Tuning a minibinder against the cyanophage Pam3 baseplate plug protein gp18

Target sequence: MQIITLSAEMSQQFNISLDSVSCTMKFHQHTTGLYLDLWVGDAAVCLGVLCMNANRLVRYSYLRARTGFSGDLFFIDSQGADDPQWSELGTRFQLCYITNAELESAAA

Starting binder sequence: SNFGSKKFSDKLIVRALATFLGQLARAKNEEEFKRQKIFLKKIANAPMESKRAKRFAKRFRKILDGATEIKNAQKYINRLRKLIKKYENQ

Predicted starting complex, target first:
């Protein structure tokens, strides 16, 4: 498991390699919460997913199979149990990545 | 921007356990309960640095193993919440 360091910004988009898969992540803040768009190349893994504390963002295997995305993502509040918001990204709200290998070994 | 991978600290692992324990407590059916328990156990197996954290993780896993189904889980979940609180208050 690893941490993806985010900036404290209302909107950010970046490229990142996760388990050797090149991804594009976009986070954007609305009044209702923080939302994720995730891509592998031109293929959308998920769009407009509400980021909730400890909620797996790519929990369904068909999303990974369709796009080649490997693993899963979730936010952890280091200080409580609140959903992530832009102003404390990268400090209080930590984005975590778990590999497919790590997920599969836990199931065994 | 600085998008590097970082190793989980002992503190962050304990916070992750606390949060996903909440998800286990809210499982709606036995299939979801089983998936949430497996994921929580994976987090509890993460490498920890301090002796205190290693003892905590070992005890966490032992108590978690007792929660075999939704009907019996609440008492074990309560014990796990107390274990987390004790660890974080020291």

The target is a gp18 domain-containing protein from the baseplate plug of cyanophage Pam3, possibly a single domain of it, and the binder has 90 residues. All structures and outcomes here are computed predictions, and none is an experimental measurement.

The site is largely hydrophobic. The binder's opening loop lays F3 against target F14 and I16, while its K6 and F8 follow the target's N-terminal segment. In the binder's first helix, L12, A16, T19 and F20 cover a patch around target A54, F74 and I76. In its second helix, F39 sits among target R56, F74, I98 and L103, while binder I38 and K42 meet the target's C-terminal helix. Each trial mutates the working design, the best so far, which at first is the starting sequence.

Trial 1, S5N+I43V, leaves the ranking about the same. Binder S5, in the opening loop, only grazes target Q2 and I3, and asparagine makes similarly faint contact with I3. Valine in the second helix rests against target M1 more fully than isoleucine does, but the pair brings no net gain and is set aside.

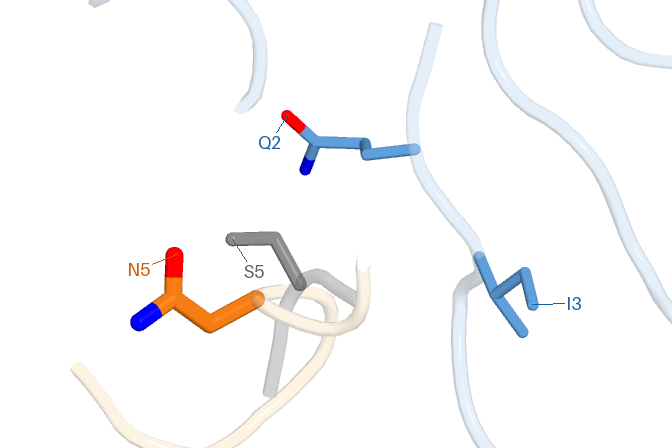
S5N beside target Q2 and I3, with the old side chain in gray, the new one in orange and target residues in blue. Throughout, dashed lines are the polar contacts of just the one model drawn; the text counts only contacts that most of the models share.

Trial 2 makes N2S, which is neutral in the calculation. This loop residue trades a glancing contact with target T5 for one with target N15. Binder G4 gains a backbone hydrogen bond to target T5 and binder T19 reaches target I76, yet these additions do not lift the ranking.

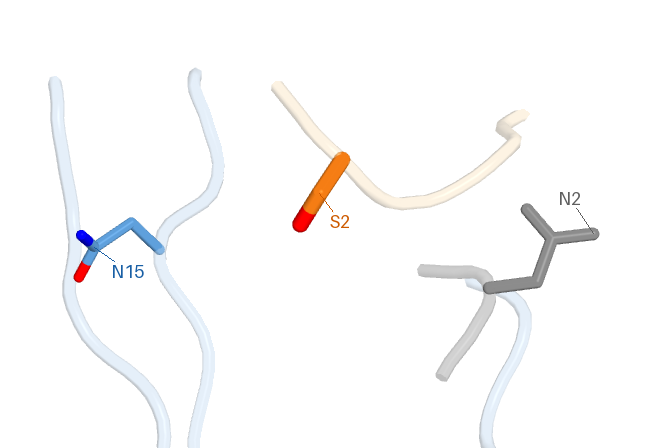
N2S near target N15, with the old binder laid onto the new pose.

In trial 3, F3L ranks about level with the working design. Phenylalanine lies against target F14 and I16, whereas leucine only brushes I16. Losing that packing costs little, which suggests that the ring is dispensable here.

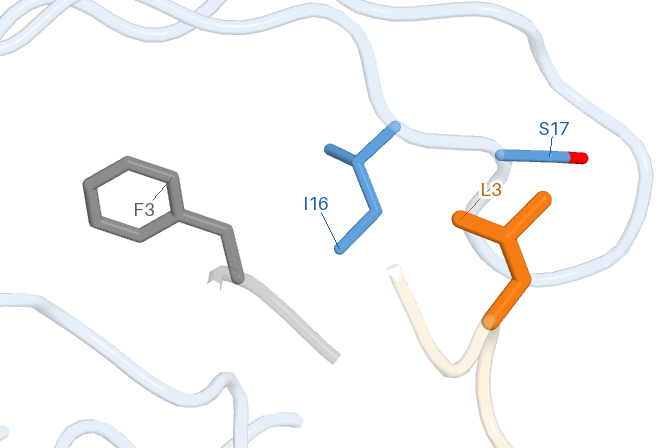
F3L near target I16 and S17, with the old binder laid onto the new pose.

Trial 4, F20Y, is expected neither to help nor to hurt. Tyrosine keeps this first-helix position against target A54 and F74 but loses target I76, while binder Q23 settles onto target A54. The patch appears to accept an added hydroxyl on the ring without rewarding it.

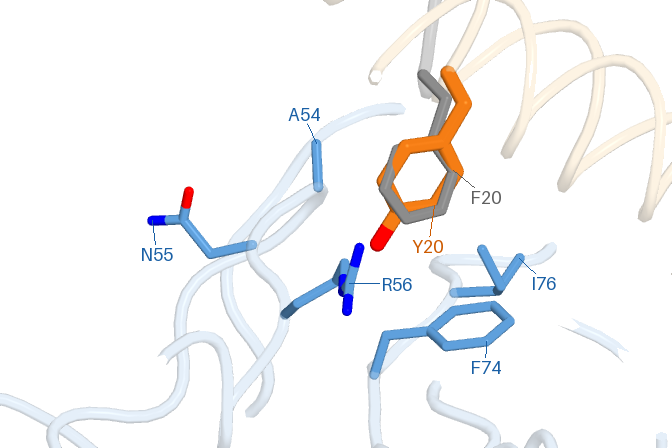
F20Y among target A54, F74 and I76.

Trial 5 makes F39L, which is predicted to weaken binding. Phenylalanine fits among target R56, F74, I98 and L103, and with leucine the binder cannot be placed reliably. A smaller, branched side chain probably fills this space less well than a flat ring, even though both are hydrophobic.

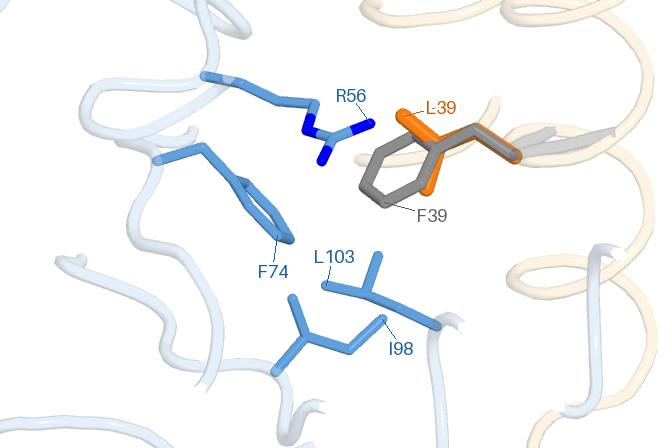
F39L laid onto the earlier design's pose, with target R56, F74, I98 and L103.

With I38L in trial 6, the ranking holds steady. Isoleucine leans on target A106 and A107, while leucine only skims A107. A close fit at this end of the target helix seems to matter little.

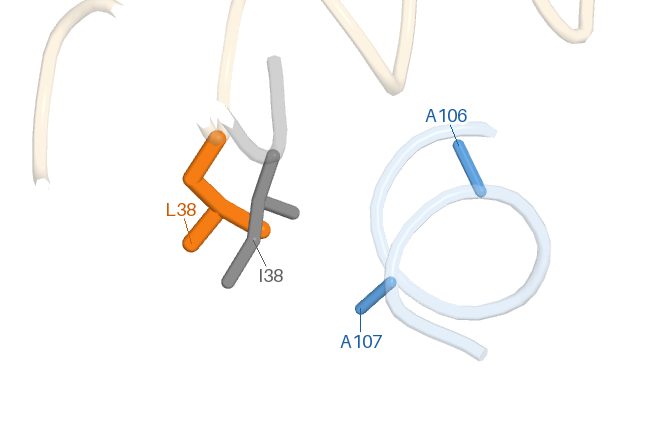
I38L next to target A106 and A107.

Trial 7 combines F20L+Q23V and ranks lower. Beforehand, binder F20 covers target A54, F74 and I76, and binder Q23 lightly touches target N53 and A54. The variant has no dependable pose to inspect. Loss of the ring is a plausible cause, but the two mutations cannot be separated.

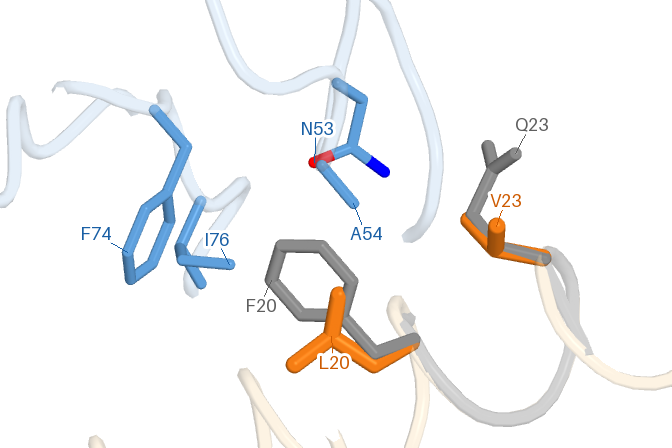
F20L+Q23V laid onto the earlier design's pose, with target N53, A54, F74 and I76.

Trial 8, F20E, is disfavored by the calculation. The binder's placement becomes uncertain, so the explanation rests on the old contacts. Glutamate would bring a charge against nonpolar target A54, F74 and I76, where shedding its water is likely to be costly. The working design is still the starting sequence.

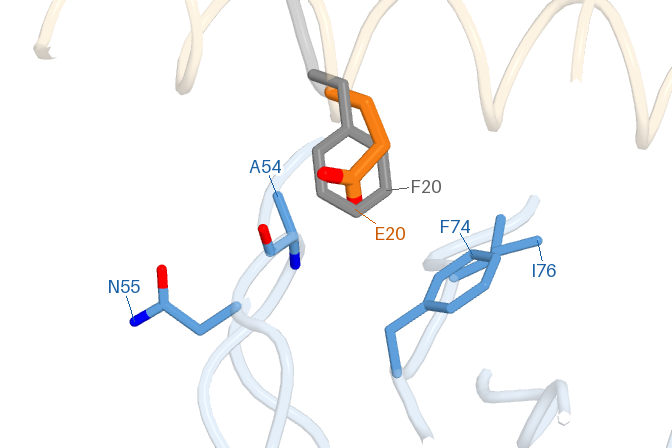
F20E with target A54, F74 and I76.

Trial 9 combines F3P+A46Q and ranks higher. Proline sits against target I4 and I16, where phenylalanine meets target F14 and I16. In the loop after the binder's second helix, A46 hardly reaches target M1, but the longer glutamine lies along it and hydrogen bonds to its backbone. A stiffer opening loop, the new bond or both could be responsible. Both mutations enter the working design.

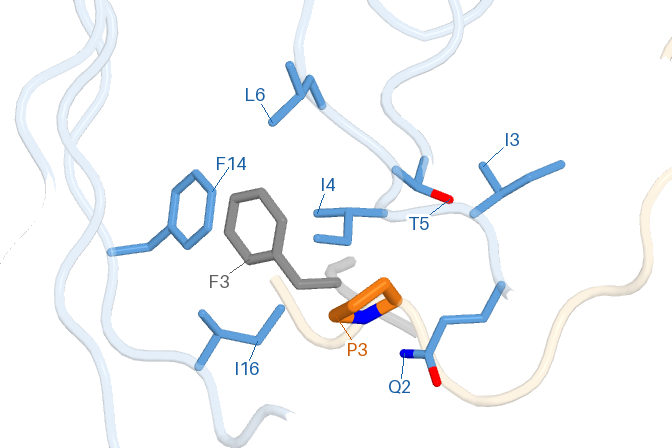
F3P among target residues including I4, F14 and I16.

In trial 10, R35E makes no appreciable difference to the prediction. Arginine in the second helix has no lasting partner on the target, while glutamate forms a salt bridge with target R59. Water competes well for charged groups, which may be why the pairing earns nothing. The working design keeps R35.

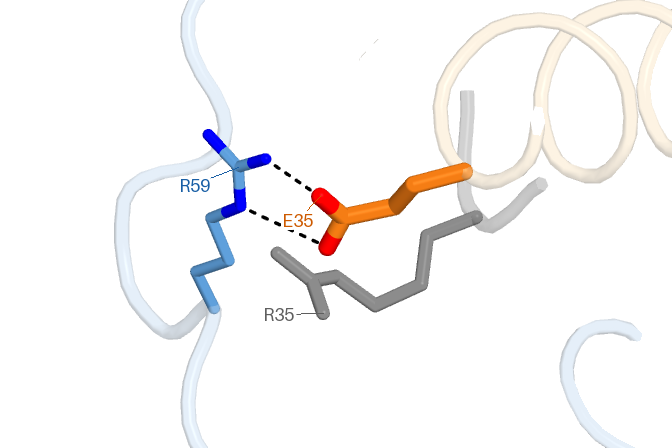
R35E with target R59.

Trial 11, F39D, ranks far lower. The ring that contacts target R56, F74, I98 and L103 gives way to a short, charged side chain, and no trustworthy pose emerges. Despite the nearby arginine, this spot appears to need nonpolar bulk much more than an opposite charge.

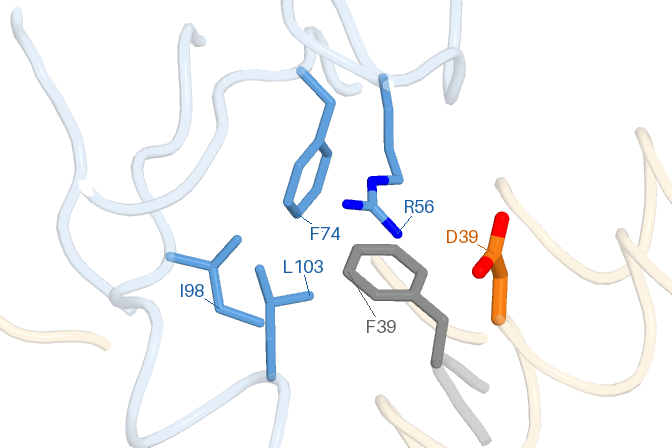
F39D with target R56, F74, I98 and L103.

Trial 12 makes S5T, which is expected to help. Serine has no persistent target contact in the working design, whereas threonine rests on target Q2. Its binder neighbors also engage target T5, G4 through a backbone hydrogen bond and K6 through packing, and binder K42 gains a hydrogen bond to the backbone of target S105. Threonine's branched side chain favors an extended backbone more than serine or asparagine does, so it may align the loop with the target strand. S5T is carried forward.

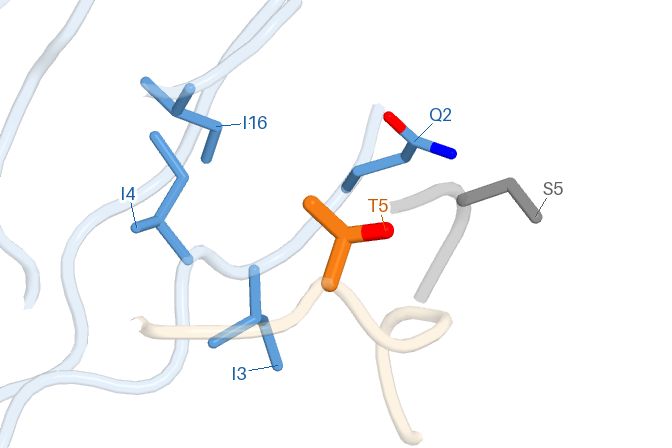
S5T near target Q2, I3, I4 and I16, with the old binder laid onto the new pose.

Trial 13, K42A, is predicted to strengthen binding greatly. Lysine touches target L103 and hydrogen bonds to the backbone of target S105. Alanine gives up the bond but keeps the L103 contact, and now binder I38 meets target A106 and A107 while binder K41 meets target A106. Removing a long, charged side chain seems to let the two helices fit together better, which can be worth more than a hydrogen bond. K42A joins the working design.

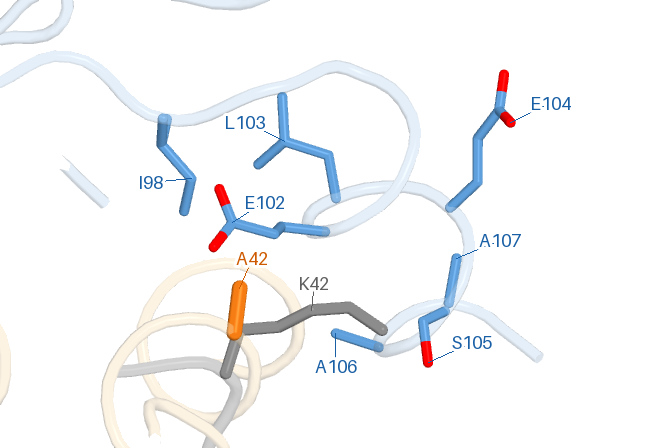
K42A beside target I98 and the stretch from E102 to A107.

In trial 14, F8P is favored by the calculation. Phenylalanine contacts target M1, Q2, I3 and C96, while proline retains only M1 and I3, and binder I43 loses its packing against target M1. The contacts do not explain the gain, although proline might help by holding the loop in a suitable shape. The working design takes on F8P.

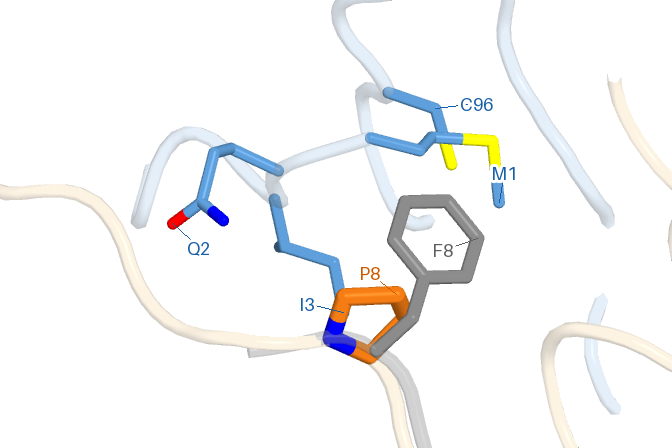
F8P with target M1, Q2, I3 and C96.

Trial 15, I38F, ranks about the same. Isoleucine covers target A106 and A107, and the larger phenylalanine rests only on A107. As with leucine, the exact hydrophobic shape seems unimportant, and binder I38 stays.

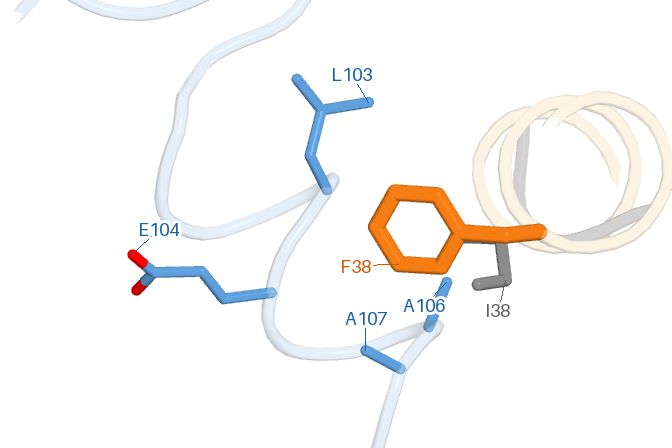
I38F near target L103, E104, A106 and A107.

Trial 16 reverses a charge with K6E, and the calculation shows no preference. Both side chains lie against target I3 and T5, and both versions keep the backbone-to-backbone hydrogen bond with target I3. The position probably works through its main chain and the nonpolar stem of its side chain. Lysine is retained.

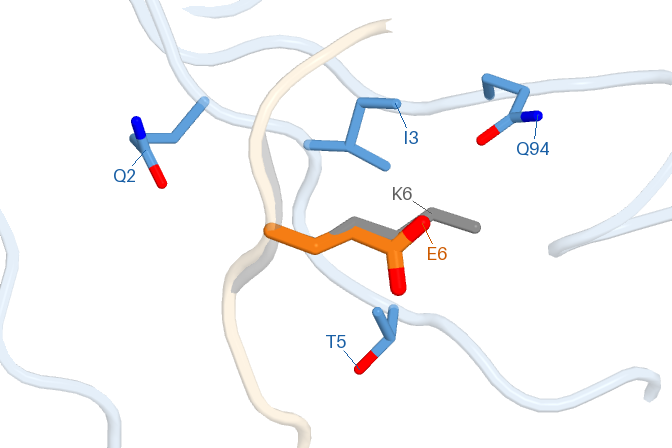
K6E with target Q2, I3, T5 and Q94.

Trial 17 combines F39Y+A42G and comes out roughly even. Tyrosine keeps target R56 and L103, loses target F74 and I98, and hydrogen bonds to target D72. Glycine gives up alanine's packing on target L103, which binder I38 now reaches. Each mutation may be harmless, or their effects may cancel, and neither is kept.

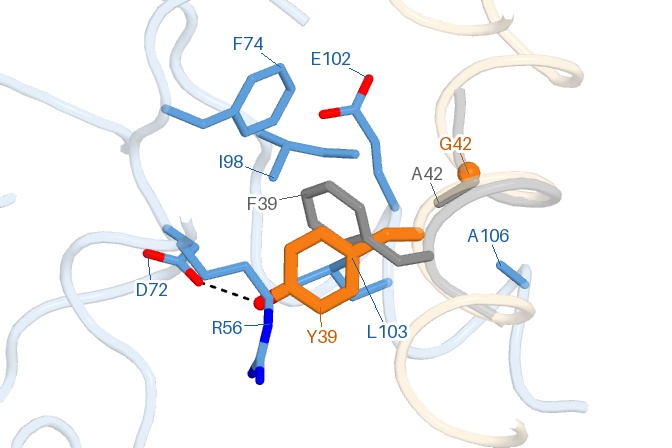
F39Y+A42G among target residues including R56, D72, F74 and L103.

The best design overall is the one from trial 14. It carries F3P+S5T+F8P+K42A+A46Q, ranks far higher than the start and has a confidently predicted interface.

Final binder sequence: SNPGTKKPSDKLIVRALATFLGQLARAKNEEEFKRQKIFLKAIANQPMESKRAKRFAKRFRKILDGATEIKNAQKYINRLRKLIKKYENQ

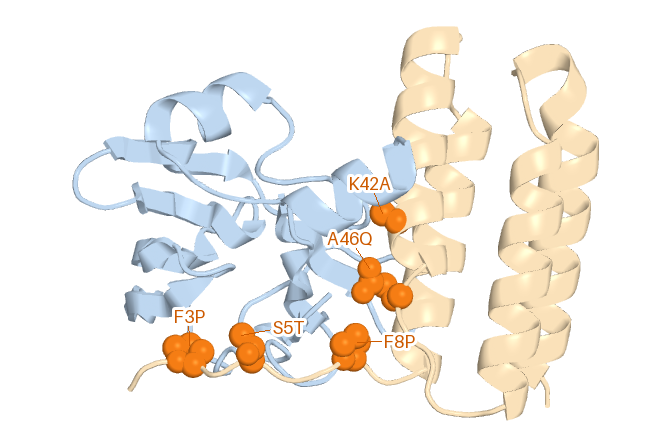
The whole final complex, with the target in pale blue, the binder in pale orange and the side chains that differ from the start as orange spheres.

The predictions favor a binder anchored by aromatic rings at positions 20 and 39, the first over target A54, F74 and I76 and the second among target R56, F74, I98 and L103. Phenylalanine suits both. Tyrosine is tolerated at 20, and at 39 at least alongside A42G. Acidic residues are best avoided at both, and leucine is disfavored at 39 and, when paired with Q23V, at 20. At binder position 42, facing target L103, a small alanine is strongly preferred to lysine.

Along the target's N-terminal segment, the predictions favor a binder loop that makes backbone hydrogen bonds to target I3 and T5, with threonine at binder position 5 and proline at 8. Proline at 3 and glutamine at 46 are favored as a pair. Binder position 38 accepts several hydrophobic side chains, and positions 6 and 35 accept either charge, so the anchoring rings, the small residue at 42 and the fit of the loop deserve attention first.